# Shaping an antibody interface against a PqqD family protein

The surface that the binder covers centres on a helix and the loop that follows it, where acidic side chains lie beside hydrophobic ones and exposed backbone. It belongs to a PqqD family protein from Alphaproteobacteria, and the binder is an antibody Fv. Every structure and binding outcome described here is computed rather than measured.

Target sequence: MTETLWQRTDEWVGTEVEDSFVMINLETGTYVTLNPTANAVWDMLETPRTQSAVEASLLDQFDVTVADCTTAVTTLLAKMHAMKLAAPV

Starting design: VH: QVQLQESGPGLVKPSETLSLTCTVSGFADGFGPVHWVRQAPGKGLEWLGVIRESSDSFYNTPFTSRLTISVDTSKNQFSLKLSSVTAADTAVYYCARWDGRTEIHWGQGTLVTVSS VL: EIVLTQSPDFQSVTPKEKVTITCRASQSVDYLYHWYQQKPDQSPKLLIKHANQRQSGIPSRFSGSGSGTDFTLTINSLEAEDAATYYCQQAIGFVRTFGQGTKLEIK

Backbone model:
């Protein structure tokens, strides 16, 4: 009944550089840039949140369809998990 | 510079249609959801509805039969029409829009008085 | 319709005091709620979105907590400029509602 909670990991740190949000892996020094949607999700996951809550927050802030939002968040969380930016808790 | 400006007649007669326009500028590509909110003098905030270009519009339940919110994307203009107005519809009307990042921006509001 | 009830309706407060405003929802809104500040003759200003995400430029003395049906806005050391009316707003789903407002005045 309870949905999976997601939270960002401690393996990356993020900062805004000019108009971009940049993540740096603390062990490897690798960096990636987050687009506005990914940045919004990263900010939300400072505290544990379900995928449903993440989707609702994005639907509040962005003009996207419900179906596209679910698809994007599913894909994004999977990518963040693979990169160890975020994980189930 | 993000700006929203509400405009329309300040006075509307009872039983007529209140019609307002929200003109937006300074937003990047596309637009986020646009909300309309009103506030009767001395009262609290009342949410009216939201329009989403990529999805349906949604209205607060008491207004579903009287309220229409629309958009003209070529002019970056959002319209509100409220039919069959009474004195209870006297209020300051605001439009507000998420900027497609992290913030919501509000217009200054425009007072509409419903009076004979 | 989700009804939000704020408490108190009005409070006269001394600078430097800690102020707590509560909001109760008629059904769960999870973390999907906002806090707004409105000063006389001004547009509402978003303070905190989605429970605890403080907006840019908002002083750290403002914080939000709670989820589900009971939430609070806390001002840890009230400043004179914080005299205003405060509203909670639920954002779960597409139809929104505001609380009735809490007016803070400086003693």
């Amino acid at each position: 009944m309870t949905e999976t909670l997601w939270q960002r990991t401690d393996e990356w740190v993020g900062t805004e550089v000019e108009d971009s949000f940049v993540m740096i892996n603390l062990e490897t020094g690798t960096y990636v840039t987050l687009n506005p949607t990914a940045n919004a999700v990263w900010d939300m996951l400072e505290t544990p949140r379900t995928q449903s809550a993440v989707e609702a927050s994005l639907l509040d802030q962005f003009d996207v369809t419900v179906a596209d939002c679910t698809t994007a968040v599913t894909t994004l969380l999977a990518k963040m998990h693979a990169m160890k930016l975020a994980a189930p808790v | 510079q993000v700006q929203l400006q509400e405009s329309g007649p300040g006075l509307v007669k009872p039983s007529e249609t209140l019609s307002l326009t929200c003109t937006v500028s300074g937003f990047a590509d596309g637009f986020g959801p646009v909300h309309w909110v009103r506030q009767a003098p001395g009262k609290g905030l009342e949410w009216l509805g939201v329009i989403r270009e990529s999805s349906d519009s949604f209205y607060n339940t008491p207004f579903t039969s009287r309220l229409t919110i629309s958009v003209d994307t070529s002019k970056n203009q959002f319209s509100l029409k409220l039919s069959s107005v009474t004195a209870a519809d006297t209020a300051v009307y605001y439009c507000a829009r998420w900027d497609g990042r992290t913030e919501i921006h509000w217009g200054q509001g425009t007072l509409v008085t419903v009076s004979s | 319709e989700i009804v939000l009830t704020q408490s108190p309706d009005f409070q006269s407060v001394t600078p430097k005091e800690k102020v707590t405003i509560t909001c109760r929802a008629s059904q769960s809104v999870d973390y999907l709620y906002h806090w707004y500040q409105q000063k006389p003759d001004q547009s509402p200003k978003l303070l905190i979105k989605h429970a605890n995400q403080r907006q840019s430029g908002i002083p750290s003395r403002f914080s939000g907590s709670g989820s589900g049906t009971d939430f609070t806005l806390t001002i840890n050391s009230l400043e004179a400029e914080d005299a205003a009316t405060y509203y909670c707003q639920q954002a779960i789903g597409f139809v929104r509602t505001f609380g009735q407002g809490t007016k803070l005045e400086i003693k």

Binder residues are marked HC (heavy chain) or LC (light chain), and unmarked residues belong to the target. Numbering is sequential along each chain. The starting design is the first lead.

## Step 1: HC R52W, HC E53N and HC S55R

In summary, HC R52W, HC E53N and HC S55R are together a large predicted setback. In CDR-H2, HC R52 hydrogen-bonds to the backbone of L59, F62 and V64, whereas tryptophan keeps only the bond to L59. HC N53 adds a bond to D63, and HC R55 finds no steady partner. The pose shifts, and HC P33 leaves F62 and D63. Losing the arginine is a plausible cause, though not isolated here.

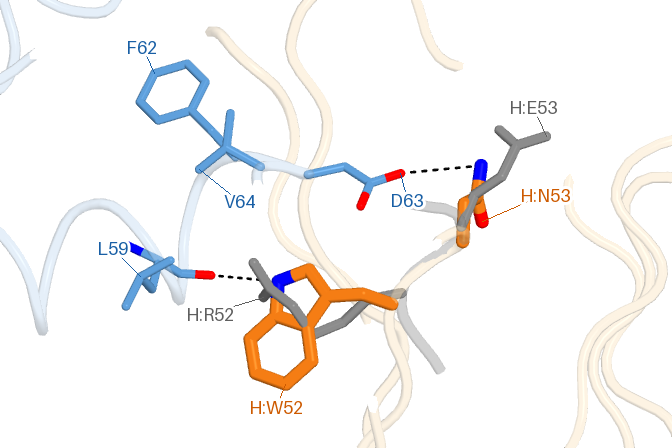
HC R52W and HC E53N beside L59, F62, D63 and V64, with old side chains gray, new ones orange and target residues blue. Throughout, dashed lines are the polar contacts of just the one model drawn; the description keeps to bonds found in a majority of the models.

## Step 2: HC R52L

With HC R52L, the binder likely ranks far below the current lead. The variant cannot be placed reliably on the target. A leucine side chain donates no hydrogen bonds, which suggests that the arginine's polar grip on the target backbone matters.

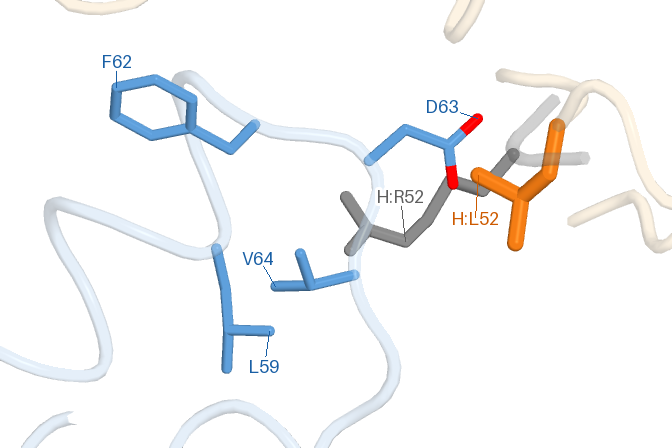
HC R52L, overlaid on the earlier pose, with L59, F62, D63 and V64.

## Step 3: LC K49E

Under LC K49E, the interface is expected to become much weaker. This framework lysine rests against Q61 and hydrogen-bonds to it, while the variant yields no trustworthy pose. The reversed charge probably suits a surface bearing D43 and D60 poorly.

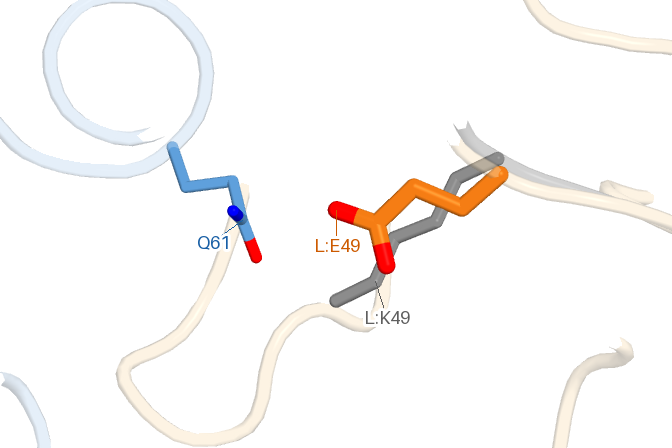
LC K49E, overlaid on the earlier pose, with Q61.

## Step 4: LC L32W

The LC L32W variant is predicted to bind far less tightly than the current lead. The CDR-L1 leucine lies against A53, A56 and S57, small residues on the helix face. No dependable pose emerges with tryptophan, which may be too bulky for so close an approach.

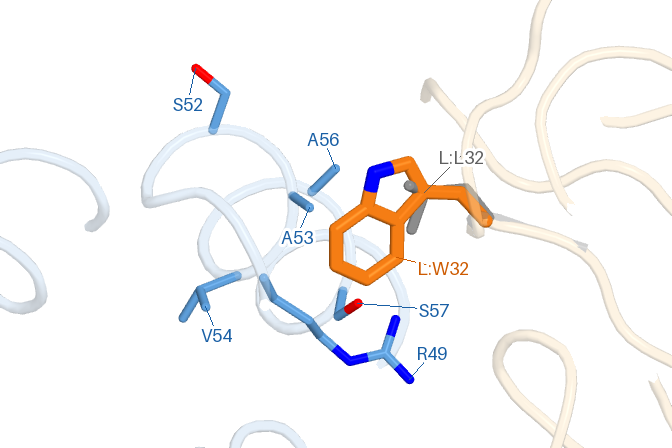
LC L32W, overlaid on the earlier pose, with R49, A53, A56 and S57.

## Step 5: LC L32R

As for LC L32R, the binder ends up with much worse predicted binding. Its placement is again uncertain. Arginine brings length and charge to the same uncharged patch, so both substitutions point to a preference for a compact hydrophobic side chain.

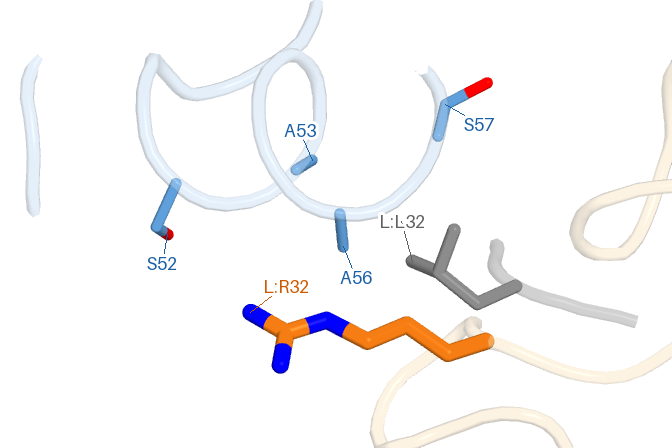
LC L32R with S52, A53, A56 and S57.

## Step 6: HC F31Y

Overall, HC F31Y is predicted to be a neutral change. The CDR-H1 phenylalanine only grazes D63, whereas tyrosine settles against it and forms a hydrogen bond between the backbones. HC T102 gains contact with Q61 and F62, but HC P33 loses D63. These shifts may cancel, and the starting design remains the lead.

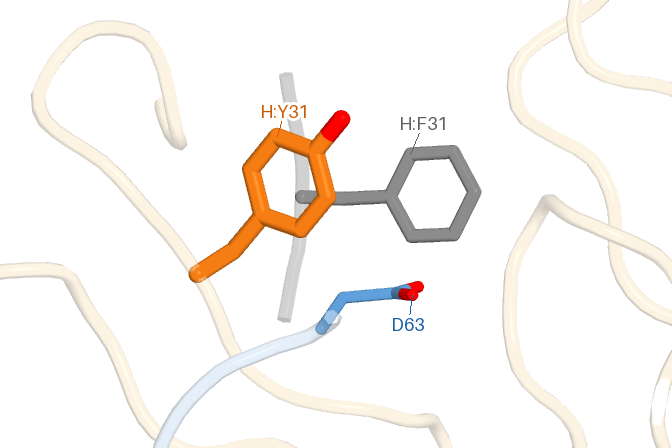
HC F31Y beside D63.

## Step 7: HC P33L

With HC P33L, the binder likely falls far below the current lead. Proline sits against F62 and D63, but leucine meets D60 and Q61 instead. Hydrogen bonds disappear from HC R52 to L59, HC W98 to D60 and LC K49 to Q61. The larger side chain appears to disturb both chains' fit.

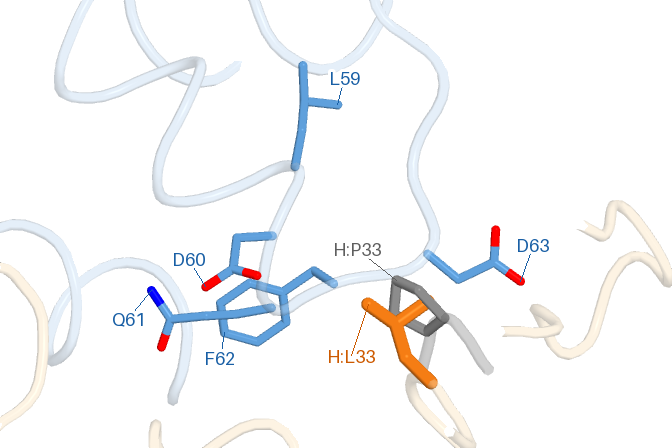
HC P33L with the target segment from L59 to D63.

## Step 8: LC R96K

Under LC R96K, the interface is predicted to become stronger. The CDR-L3 salt bridge to D60 survives. HC H35 now touches D60 and bonds to its backbone, and the backbone of HC S55 bonds to D63. In exchange, HC R52 loses its F62 bond and D63 packing, and HC W98 its bond to the D60 backbone. Lysine's smaller charged group may let its neighbours settle better around D60. This variant becomes the current lead.

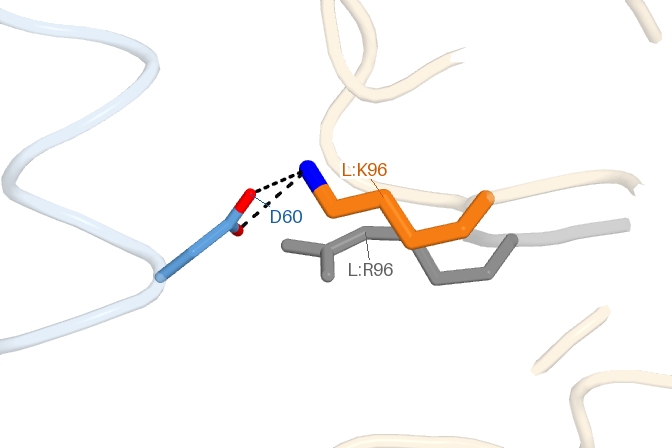
LC R96K beside D60.

## Step 9: HC E103R

The HC E103R variant is expected to bind about as tightly as the current lead. Neither residue at this CDR-H3 position touches the target steadily, which probably explains why charge reversal matters so little. LC F94 gains contact with L59, but the mutation is not kept.

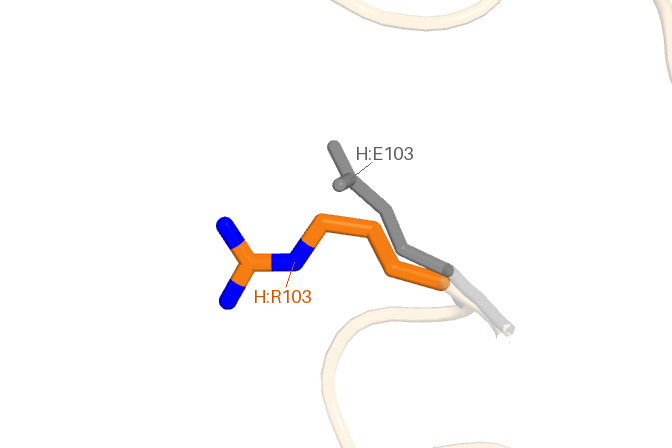
HC E103R, with no target residue near enough to draw.

## Step 10: HC S54K

As for HC S54K, predicted binding ends up about as good as before. This position bonds to D63 through its backbone, which may explain its tolerance. Lysine also leans on D63, and HC R52 gains a salt bridge there, while HC H35 loses its packing against D60. The lead is unchanged.

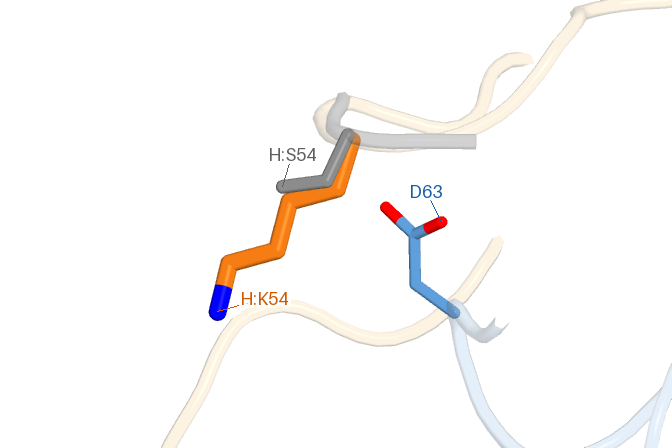
HC S54K beside D63.

## Step 11: HC P33N, HC R101S and LC Y31T

Taken together, HC P33N, HC R101S and LC Y31T are a predicted setback. HC N33 trades proline's packing along Q61, F62 and D63 for a bond to the L59 backbone. HC S101 reaches A40 and Q61 but gives up a salt bridge to E16, while LC T31 bonds to R49. HC H35 also releases D60. The losses seem to outweigh the gains, though no single mutation can be blamed.

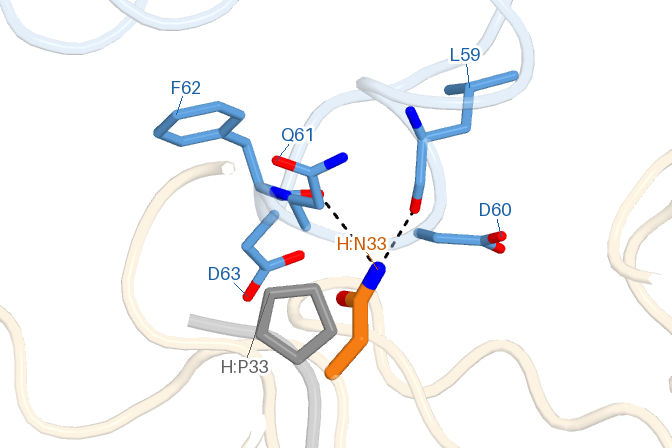
HC P33N with the target segment from L59 to D63.

## Step 12: HC R52Y, LC H50Q and LC Q53H

With HC R52Y, LC H50Q and LC Q53H, the binder likely ranks far below the current lead. In the lead, HC R52 bonds to the V64 backbone, LC H50 engages M44, R49 and S57, and LC Q53 bonds to D43 and E46. The variant has no reliable pose, so the cause is unresolved, but the result echoes the earlier replacements of HC R52.

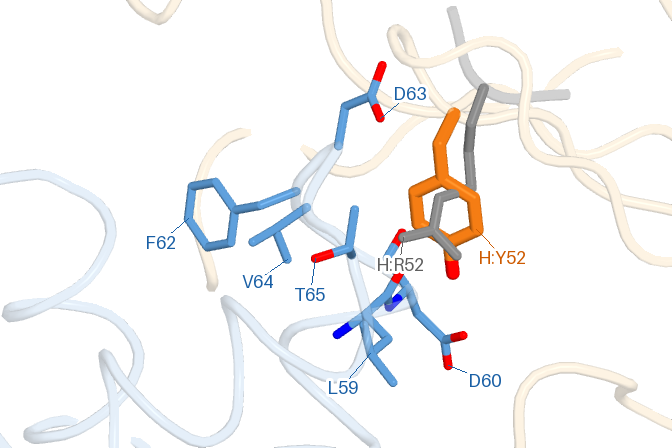
HC R52Y, overlaid on the earlier pose, with L59, F62, D63 and V64.

## Step 13: LC D30M

Under LC D30M, the modelled interface becomes much weaker. The CDR-L1 aspartate only brushes T50 and A53. Methionine makes no lasting contact, and the binder adopts a different pose. Such faint original contacts do not explain so large a loss.

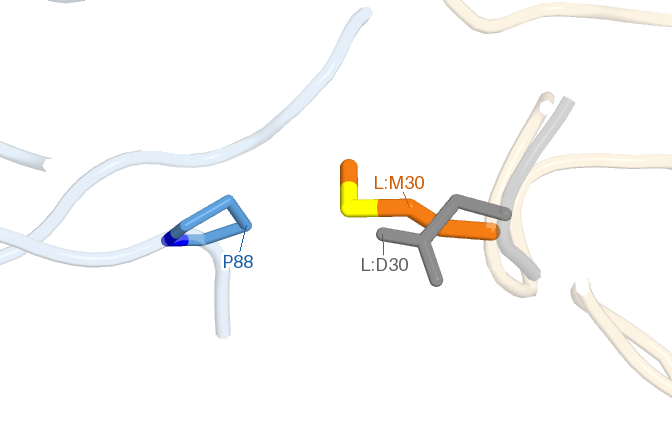
LC D30M near P88, with the old binder overlaid on the new pose.

## Step 14: HC R101F, HC E103R and LC A91V

The variant with HC R101F, HC E103R and LC A91V is predicted to bind more tightly than the current lead. HC F101 spreads over E16, D19, S20 and F21, in the target's strands and their connecting loop. HC R103 takes over the E16 salt bridge from HC R101, and LC V91 fits against D60, which alanine hardly reaches.

HC E103R alone is neutral in step 9, so it may become useful only once E16 is free, although the individual contributions cannot be separated. All three mutations are carried forward.

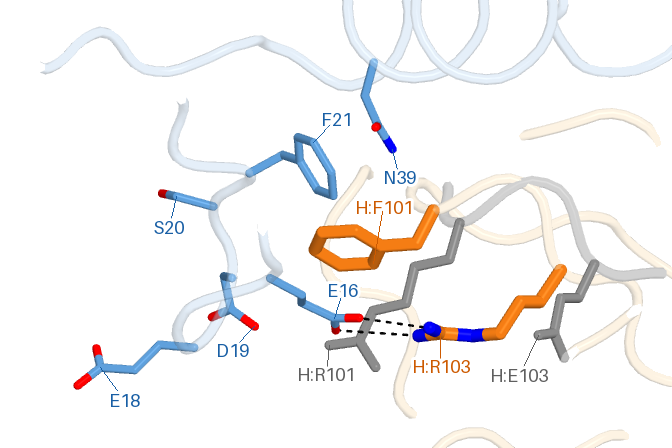
HC R101F and HC E103R with E16, D19, S20 and F21.

## Step 15: HC R103L, LC D30F and LC N52H

As for HC R103L, LC D30F and LC N52H, the binder is expected to end up binding far worse. No credible pose is found. Leucine cannot keep the E16 salt bridge, while LC D30 and LC N52 only skim the target in the lead. Given step 13, replacing LC D30 may also contribute.

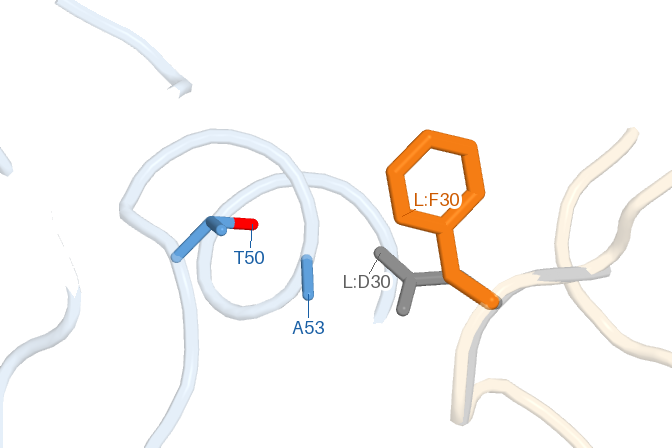
LC D30F, overlaid on the earlier pose, with T50 and A53.

## Step 16: HC P33N, HC E53I and HC T102N

In sum, HC P33N, HC E53I and HC T102N are predicted to be neutral. HC N33 hydrogen-bonds along the backbone from L59 to D63, perhaps compensating for proline better than in step 11. HC I53 preserves its backbone bond to D63. HC N102 touches D43 without threonine's hydrogen bond, and HC F101 loses F21. The current lead stays.

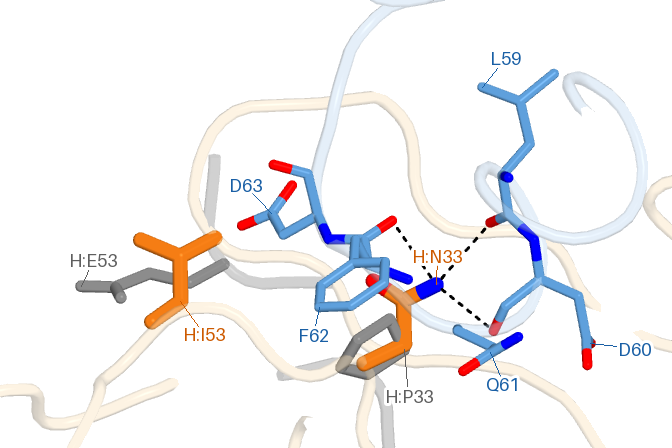
HC P33N and HC E53I with the target segment from L59 to D63.

## Step 17: HC F31N

With HC F31N, the binder likely ranks below the current lead. Both residues scarcely meet D63, so the effect is probably indirect. HC S54 gains contacts with D63 and V64, but HC S55 loses its bonds to D63 and HC P33 leaves Q61. Since tyrosine is tolerated here, an aromatic ring may support the surrounding loops.

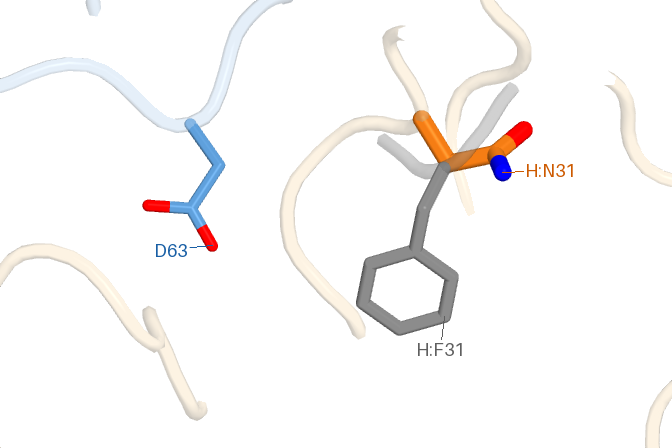
HC F31N beside D63.

## What the target asks of a binder

The best design comes from step 14 and carries HC R101F, HC E103R, LC A91V and LC R96K. Its predicted binding is far better than the starting design's, and its interface is modelled with confidence.

Final design: VH: QVQLQESGPGLVKPSETLSLTCTVSGFADGFGPVHWVRQAPGKGLEWLGVIRESSDSFYNTPFTSRLTISVDTSKNQFSLKLSSVTAADTAVYYCARWDGFTRIHWGQGTLVTVSS VL: EIVLTQSPDFQSVTPKEKVTITCRASQSVDYLYHWYQQKPDQSPKLLIKHANQRQSGIPSRFSGSGSGTDFTLTINSLEAEDAATYYCQQVIGFVKTFGQGTKLEIK

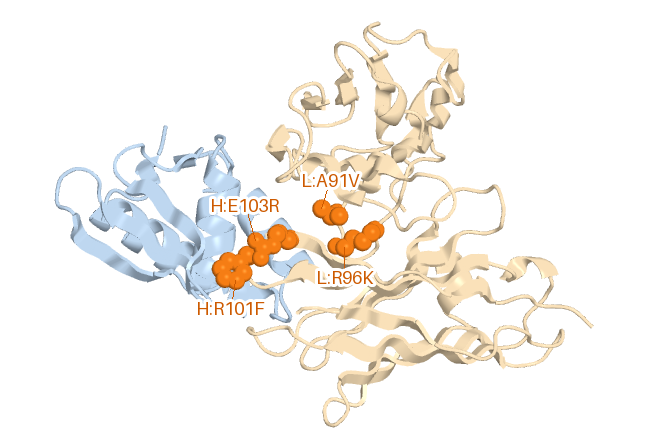
The final complex, with the target pale blue, the binder pale orange and side chains that differ from the start as orange spheres.

The predictions favor positive partners for the target's acids: LC K96 for D60, where lysine outperforms arginine, HC R52 for D63 and the nearby backbone, LC K49 for D43, and HC R103 for E16. HC W98 and LC V91 help surround D60, while LC H50 and LC Q53 supply further hydrogen bonds. HC positions 53 and 54 hold D63 through their backbones and tolerate other side chains.

For packing, the predictions favor a compact leucine at LC 32, proline at HC 33 and an aromatic ring at HC 31, with phenylalanines at HC 101 and LC 94 covering the strand patch and L59 and V66, respectively. They disfavor replacing HC R52, placing an acid at LC 49, enlarging LC L32, putting leucine at HC 33 or making LC D30 hydrophobic. New contacts alone do not ensure better predicted binding, especially when established ones are lost.